# Substitutions in a minibinder against a Nitrospira MucB/RseB protein

The target was the MucB/RseB N-terminal domain-containing protein from Nitrospira sp.

Target sequence: MASAPPAVEFSASLVKRVEGRRFEAQVFAKSDRLRLEYKYAIKTELGYSSIEIIRLDKRESWYVLAQRRQILSVPIKPEEILPIQPSLPGEKSRTLVGDAITTGRPSQLYDVRVDYNGRDERFYEWVDAETGIVLKLVSQDRDWSVEYVRIRLSPQPDYYFEVPTGYQRWVPPSLPRERG

Starting binder sequence: GIFIIIDKQGFDAAEVTIVYYSDGEVKKESKVIDLKDVEDNGEVELPFDLKPDDVVLVITILPLEPDN

This is the structural model for those sequences.
């Protein structure tokens, strides 16, 4: 019968590389939900967030605004590339390049072509052989990549991926109406 | 323009993400900025071209290291 999706729960560091530079965030994952904690986020007077919760099941990302005890929901763009599910948005094809070892983990390496809204981009994608985690994703056409390092497979508490206690969702300004 | 005061803590670049409300929608945009000539606690203009009615909701600034 239909198998449940593998219950993939882990913590790791996410390393993003862009334009010859990199940053690192702590990540906690539970299937299609991620919690990203940005250790080095710089504060500004315009507000800031050091925690992002990705709810792919809802197609939205939440920025946690501790100063306002709010979460700010941002729609995930259809073309946004996230290292969560093996298939990429707008994927046209993939070719198995071969087996590989990535950060000490057996993986399958794919050459993946994406076409979305006129964008044609190629990626190398390493998928963990055991768990299906997207270990590494590298653009072939620009200086951009993401990867998980120091992966620890371990249960993650549900509350990491939920609205924190005492927080409210931000709502846009109301349309004019009489107060009641 | 959008101007912020930044404590760059010795970094010479950052990835800036703004989340803003525009045309009835919440939107997100990211760009890499050069901090090389910005003084500690200096002012920097962010490279986003927002409409006059747009409202900035949050800014995330992630310092970038050289990839060695």
């Amino acid at each position: 019968m239909a198998s449940a999706p593998p219950a993939v729960e882990f913590s790791a560091s996410l390393v993003k590389r862009v334009e010859g530079r990199r940053f690192e965030a702590q990540v906690f994952a539970k299937s299609d939900r991620l919690r990203l904690e940005y250790k080095y986020a710089i504060k500004t007077e315009l507000g800031y967030s050091s925690i992002e919760i990705i709810r792919l099941d809802k197609r939205e990302s939440w920025y946690v605004l501790a100063q306002r005890r709010q979460i700010l929901s941002v729609p995930i763009k259809p073309e946004e590339i996230l290292p969560i599910q093996p298939s990429l948005p707008g994927e046209k094809s993939r070719t198995l390049v071969g087996d590989a070892i990535t950060t000490g983990r057996p993986s399958q390496l794919y050459d993946v072509r994406v076409d979305y809204n006129g964008r044609d981009e190629r990626f190398y994608e390493w998928v963990d052989a055991e768990t299906g985690i997207v270990l590494k994703l590298v653009s072939q056409d620009r200086d951009w990549s993401v990867e998980y390092v120091r992966i620890r497979l371990s249960p993650q508490p549900d509350y990491y991926f939920e609205v924190p206690t005492g927080y409210q969702r931000w709502v846009p300004p109301s349309l004019p109406r009489e107060r009641g | 323009g959008i101007f912020i005061i930044i404590d760059k803590q010795g970094f010479d670049a950052a990835e800036v993400t703004i989340v803003y409300y525009s045309d009835g929608e919440v939107k997100k945009e990211s760009k890499v900025i050069d901090l090389k000539d910005v003084e500690d606690n200096g002012e920097v203009e962010l490279p986003f071209d927002l409409k006059p009615d747009d409202v900035v909701l949050v800014i995330t600034i992630l310092p970038l290291e050289p990839d060695n």

Every structure and effect on binding described here came from computation rather than experiment.

## Asp67Lys

Replacing the binder's loop residue Asp67 with lysine lowered computed binding, so the starting sequence remained the working design. The aspartate had rested against target Arg17 and Arg21, with a salt bridge to Arg17 and a backbone hydrogen bond to Gly20. Lysine only grazed Gly20 and Arg21. A positive charge among these arginines probably pushed the loop away, costing the backbone bond too.

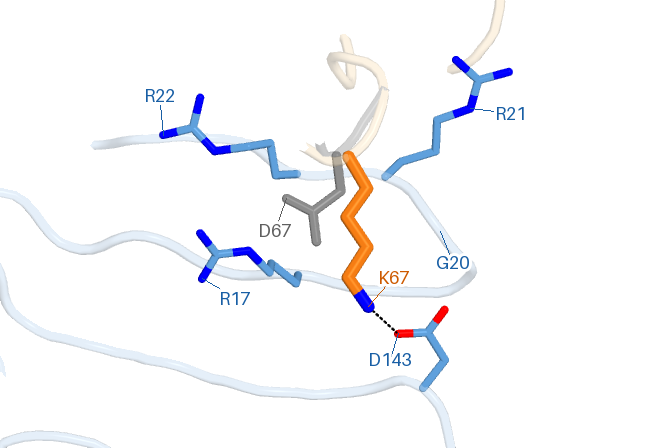
Asp67Lys near target Arg17, Gly20, Arg21 and Arg22, with the old side chain gray, the new one orange and target residues blue. Each close-up shows one of several predicted models, with close polar atoms joined by dashes; the discussion ignores those that don't recur across predictions.

## Ala13Leu and Glu65Lys

The design pairing Ala13Leu in strand 2 with Glu65Lys in the C-terminal loop ranked far lower and was dropped. Leucine still met target Arg21. Lysine kept the backbone bond to target Arg22 but lost the salt bridge and lay near target Lys39. The binder shifted, losing contacts with target Ile42, Tyr48 and Arg68. Charge repulsion, added bulk or both could have been responsible.

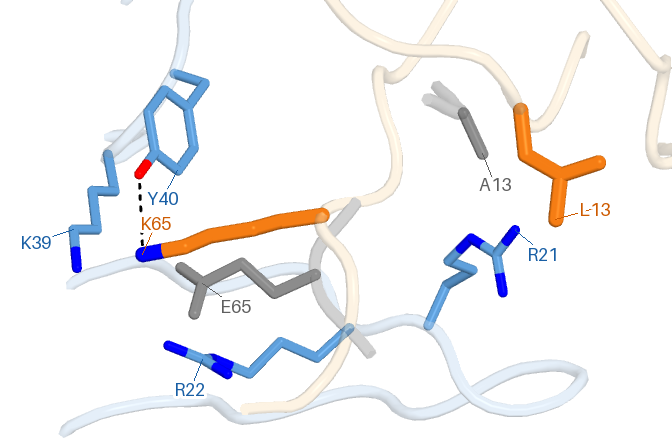
Glu65Lys and Ala13Leu with target Arg21, Arg22, Lys39 and Tyr40.

## Asp12Tyr, Ile61Gly, Pro63Ile and Glu65Tyr

Together, Asp12Tyr, Ile61Gly, Pro63Ile and Glu65Tyr were expected to hurt binding and were not kept. In strand 5, binder Ile61 had packed against target Ile42 and Thr44 and shared a backbone hydrogen bond with Ile42. Glycine lost these interactions, although binder Ile63 retained the proline's partners. Neither new tyrosine found a stable contact, and salt bridges to target Arg21 and Arg22 disappeared. A loosened strand 5 was one plausible cause among several.

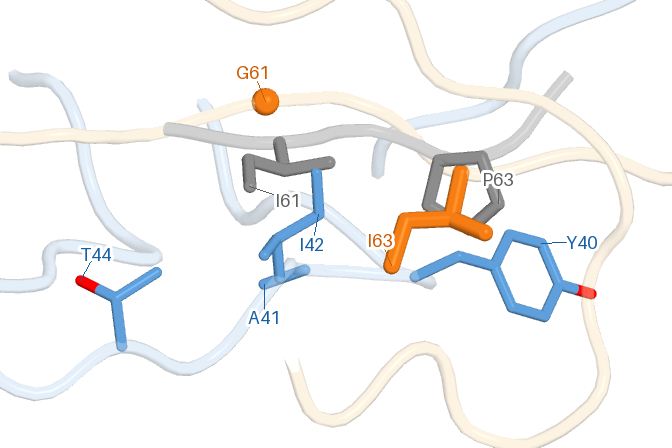
Pro63Ile and Ile61Gly beside target Tyr40, Ala41, Ile42 and Thr44.

## Ile4Gln, Leu62Ala, Pro63Trp and Pro66Ile

Computed binding fell sharply with Ile4Gln, Leu62Ala, Pro63Trp and Pro66Ile, leaving the working design unchanged. On binder strand 5, Ala62 still reached target Phe23 and Tyr38 but not Ala41, while Trp63 kept target Tyr40 and lost Ile42. Binder Gln4 gained a backbone bond to target Lys43, and position 66 stayed peripheral. Disturbed packing along strand 5 may have outweighed the new bond.

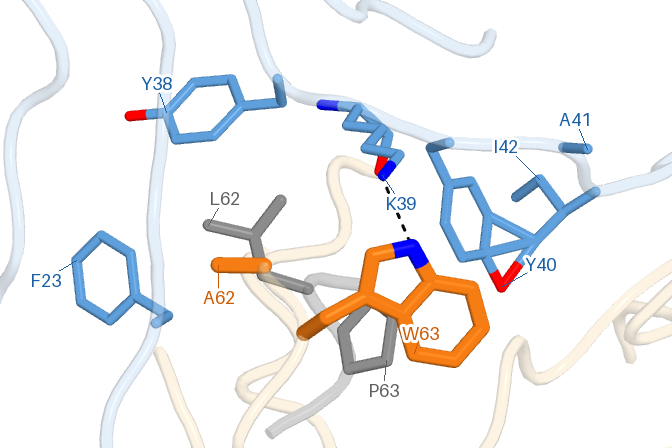
Pro63Trp and Leu62Ala among target Phe23, Tyr38, Tyr40, Ala41 and Ile42.

## Asp12Trp and Leu62Ile

With Asp12Trp and Leu62Ile, the ranking hardly moved, and the pair was not adopted. Isoleucine covered the same target residues as leucine, Phe23, Tyr38 and Ala41, as suited a similarly sized hydrophobic group. Tryptophan gave up the binder loop's salt bridge to target Arg21 without finding another partner. That bridge was perhaps dispensable, or offset by new bonds from binder Lys28 to target Glu52 and Tyr63.

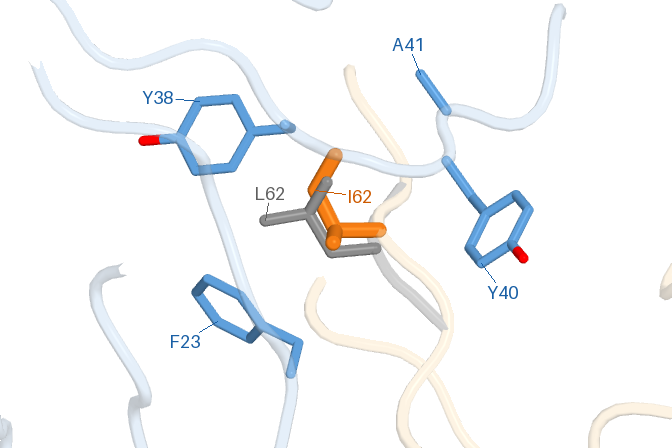
Leu62Ile with target Phe23, Tyr38, Tyr40 and Ala41.

## Phe3Ile, Ile5Thr, Ile61Pro and Leu64Glu

A design carrying Phe3Ile, Ile5Thr, Ile61Pro and Leu64Glu was predicted to bind more weakly and was set aside. The two strand 1 positions had little target contact before or after. Proline, which lacks an amide hydrogen and fits strands poorly, lost the backbone bond to target Ile42. Binder Glu64 gained a salt bridge to target Arg21 but left Phe23, and the pose shifted. Either loss could have contributed.

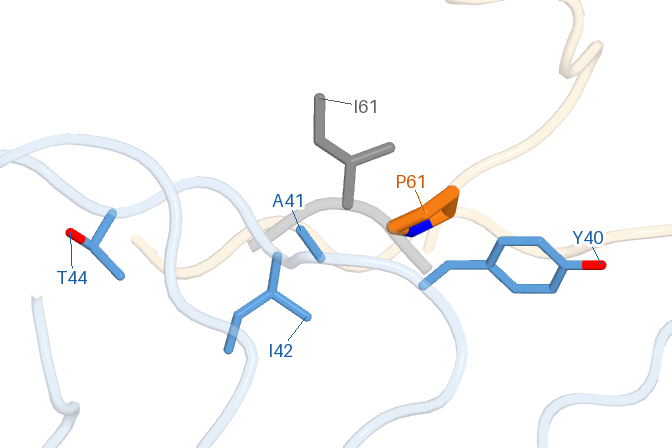
Ile61Pro beside target Tyr40, Ala41, Ile42 and Thr44.

## Tyr21Phe

Tyr21Phe, in binder strand 2, left computed binding essentially unchanged, and the working design kept tyrosine. Both rings lay against target Trp170 and Pro172, suggesting that the aromatic surface supplied the contact and the hydroxyl added little.

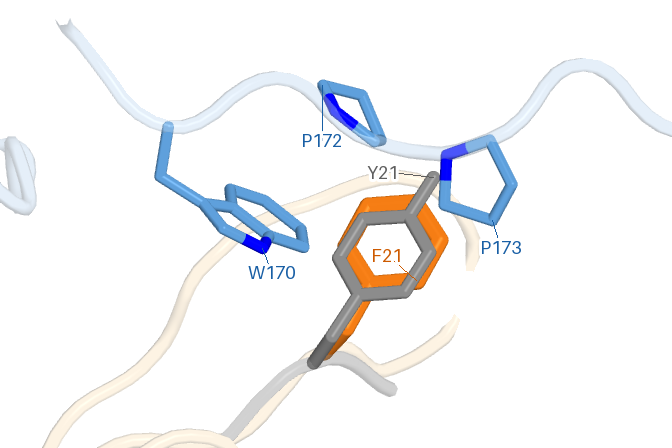
Tyr21Phe near target Trp170, Pro172 and Pro173.

## Asp12Glu, Lys28Arg, Val32Arg and Val58Thr

The combination of Asp12Glu, Lys28Arg, Val32Arg and Val58Thr ranked much lower and was discarded. The binder could not be placed reliably, so its new contacts were unknown. Previously, binder Asp12 and Lys28 had formed salt bridges, Val32 had met target Val18 and Glu19, and Val58 had sat against target Gly47, Tyr48, Leu65 and Leu72. Making both valine positions polar may have spoiled their packing, but no substitution could be singled out.

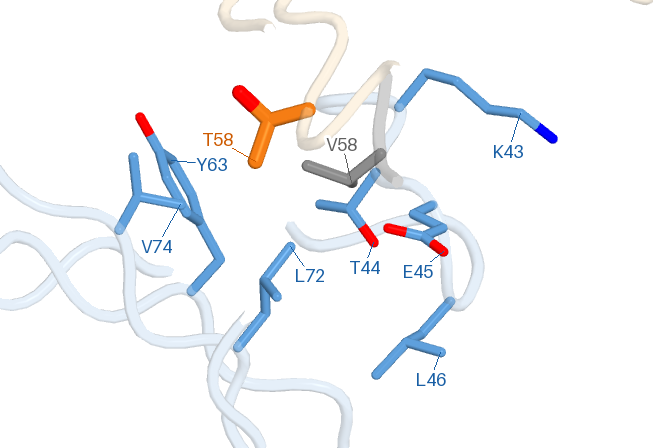
Val58Thr with target Leu46, Tyr63, Leu72 and Val74.

## Glu65Met

Glu65Met was expected neither to help nor to hurt, and was not carried forward. Methionine preserved the loop's backbone hydrogen bond to target Arg22 and replaced the salt bridge with packing against that arginine. A negative charge therefore seemed unnecessary here.

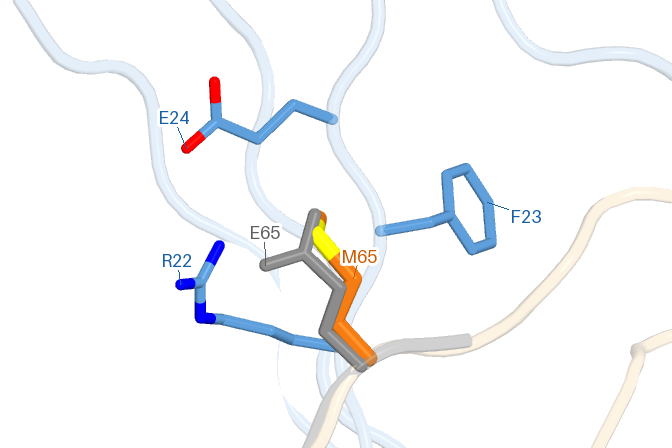
Glu65Met beside target Arg22, Phe23 and Glu24.

## Lys28Arg

On its own, Lys28Arg in strand 3 raised computed binding and gave the new working design. Lysine had packed against target Tyr63 and Val74 and formed a salt bridge with Glu80, whereas arginine only brushed Val74, Ile76 and Glu80 in this model. These local contacts did not explain the gain. Elsewhere, binder Thr60 reached target Tyr63 and binder Asp67 reached target Arg22, so the benefit may have been indirect.

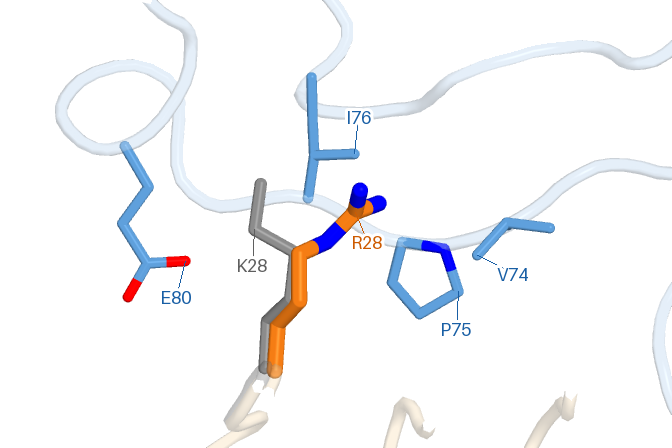
Lys28Arg near target Val74, Ile76 and Glu80, with the old binder laid onto the new pose.

## Asp67Ser

The Asp67Ser design ranked level with the working design, which retained aspartate. Serine lost the salt bridge to target Arg17 and the packing against the arginines. It kept the backbone bond to target Gly20, however, and added hydrogen bonds to the Gly20 and Arg21 backbone. Holding the loop there appeared sufficient without a charge pair.

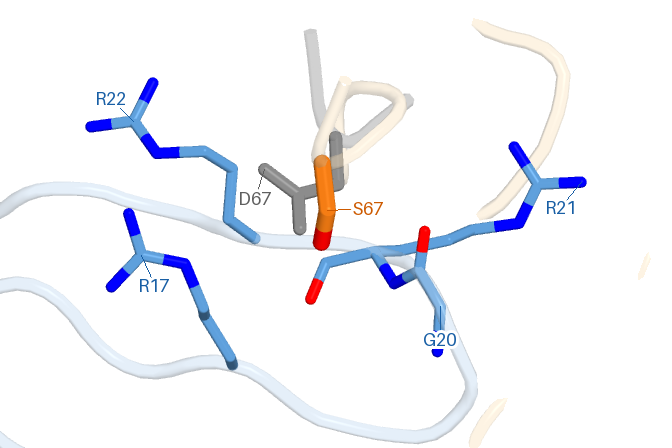
Asp67Ser among target Arg17, Gly20, Arg21 and Arg22.

## Asp7Tyr

Computed binding held steady with the loop substitution Asp7Tyr, which was not kept. Aspartate had hydrogen-bonded to target Tyr48 in the working design, while tyrosine made only glancing contact with target Lys43 and Tyr48. That hydrogen bond probably contributed little.

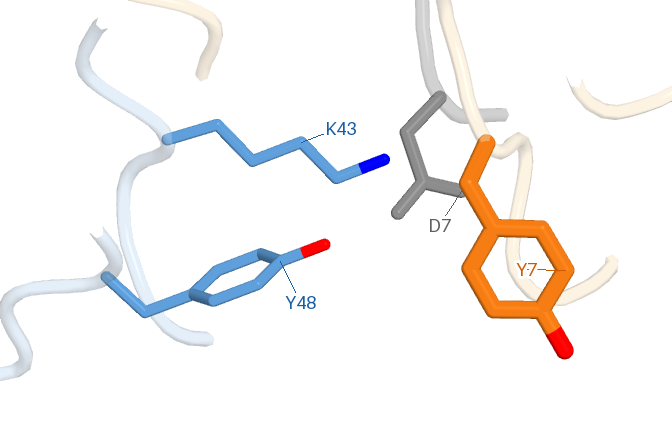
Asp7Tyr near target Lys43 and Tyr48.

## Glu65Asp

Shortening a loop side chain through Glu65Asp made no appreciable difference to the ranking, so glutamate stayed. In the working design's model, it had packed against target Arg22 and paired with Lys39, while lying near the like-charged Glu24. Aspartate kept only the backbone bond to Arg22. The lost attractions and repulsion may have been minor or may have cancelled.

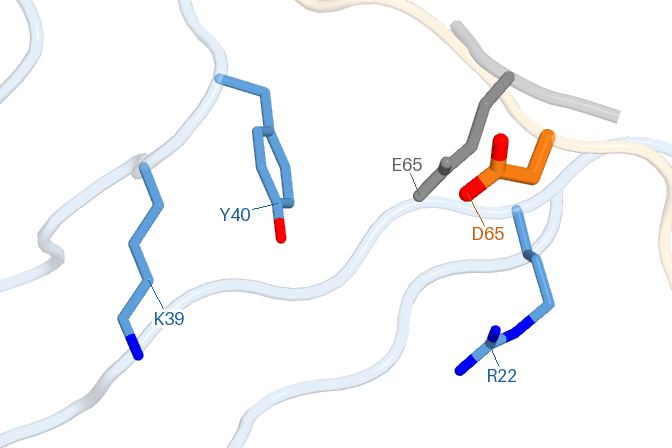
Glu65Asp with target Arg22, Lys39 and Tyr40.

## Val55Glu and Val58Leu

With Val55Glu and Val58Leu in strand 5, the binder was predicted to bind more tightly, and both entered the working design. Binder Val58 had by then been packing only against target Val74. The longer leucine reached target Gly47, Tyr63, Leu65 and Leu72, while position 55 went from skimming target Ser174 to having no persistent contact. Better filling of this hydrophobic patch was the likelier explanation, although the substitutions were not tested separately.

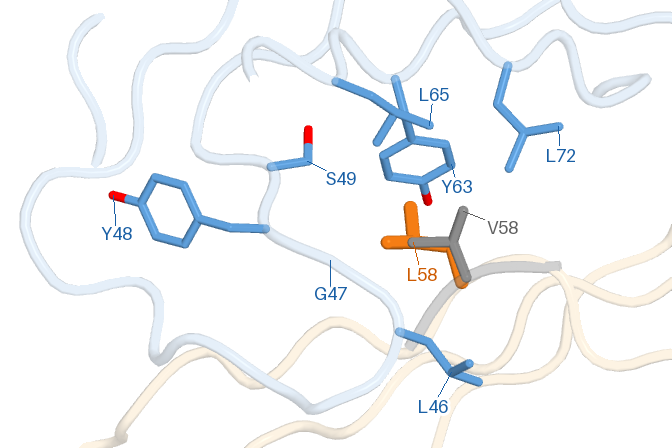
Val58Leu near target Gly47, Tyr63, Leu65 and Leu72, with the old binder laid onto the new pose.

## Val19Tyr, Val26Phe, Leu58Val and Leu64Phe

Introducing Val19Tyr, Val26Phe, Leu58Val and Leu64Phe sent computed binding far down, and none was retained. Valine at binder position 58 reached only target Leu72. Among the new aromatics, Tyr19 hydrogen-bonded to target Tyr63 but lost Leu72, Phe26 exchanged target Trp170 for Pro75, and Phe64 added target Arg22. The pose shifted, and binder Arg28 lost a salt bridge it had by then formed with target Glu52. Bulky rings beside an underfilled patch may have unseated the sheet.

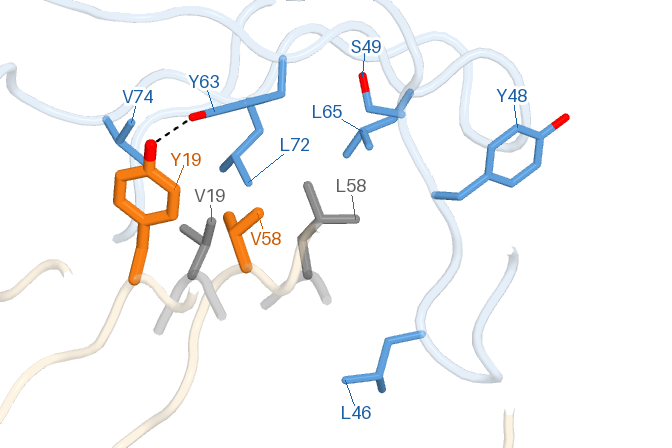
Leu58Val and Val19Tyr among target Tyr63, Leu65, Leu72 and Val74.

## Ile5Thr, Ile59Val, Ile61Val and Leu62Ile

The design with Ile5Thr, Ile59Val, Ile61Val and Leu62Ile ranked higher and became the working design. In binder strand 1, Thr5 kept a backbone hydrogen bond to target Glu45 and added another through its side chain. In strand 5, Val59 gained a backbone bond to target Leu46, and Val61 kept its bond to target Ile42 while ceding target Thr44 to binder Ile4. Binder Ile62 preserved the leucine's contacts. The extra hydrogen bonds plausibly helped, but the gain belonged to the group.

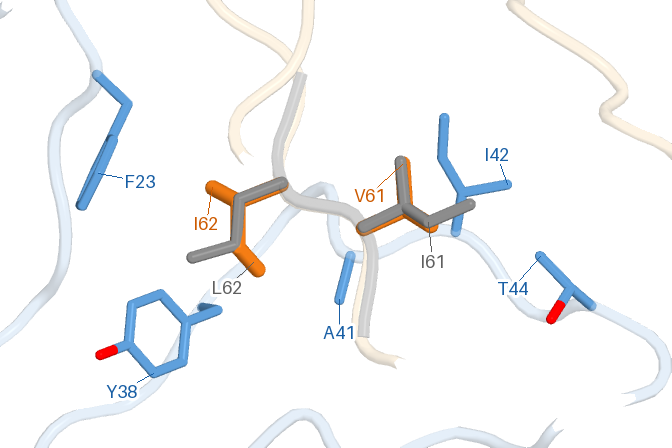
Ile61Val and Leu62Ile with target Phe23, Tyr38, Ala41, Ile42 and Thr44.

## Glu15Asp and Asp67Trp

Glu15Asp and Asp67Trp together left computed binding about where it was, and neither was adopted. The shorter acid in strand 2 lost its salt bridge to target Lys16. Tryptophan gave up the bridge to target Arg17 but lay against Val15, Arg17 and Arg22 and kept the backbone bond to Gly20. Either the bridges mattered little or the new packing compensated.

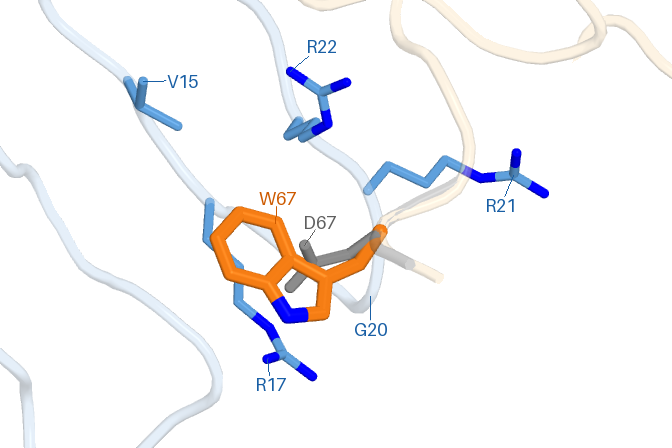
Asp67Trp among target Val15, Arg17, Gly20 and Arg22.

## Ile5Thr, Lys28Arg, Val55Glu, Val58Leu, Ile59Val, Ile61Val and Leu62Ile

The best design overall carried these seven substitutions. It ranked far higher than the starting binder, and its interface was predicted with confidence.

Final binder sequence: GIFITIDKQGFDAAEVTIVYYSDGEVKRESKVIDLKDVEDNGEVELPFDLKPDDEVLLVTVIPLEPDN

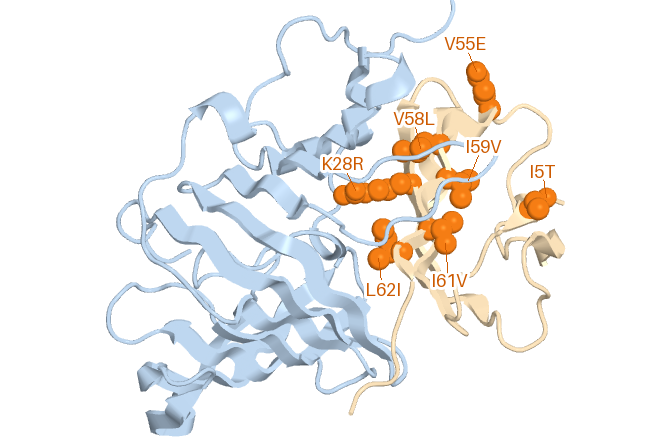
The final complex, with the target pale blue, the binder pale orange and substituted side chains as orange spheres.

The predictions favored a binder whose strand 5 combined hydrophobic packing with backbone hydrogen bonds to target Ile42 and Leu46. Valines at binder positions 59 and 61 supported those bonds, leucine at 58 covered the patch around target Tyr63, Leu65 and Leu72, and leucine or isoleucine at 62 met target Phe23 and Tyr38.

Alongside them, valines at 19 and 26 contacted target Val74, and an aromatic ring at 21 lay against target Trp170. Arginine was preferred to lysine at 28 and bridged target Glu52 and Glu80 in the final model, while binder Thr5 bonded to target Glu45. Loop positions 65 and 67 tolerated several acidic or neutral side chains that preserved their backbone bonds to target Arg22 and Gly20.

The predictions disfavored lysine at 67. Other warnings came only from combined substitutions and were less certain: lysine or tyrosine at 65, glycine or proline at 61, alanine at 62, polar residues at 32, 58 and 64, and added bulk at 13, 19, 26 and 63.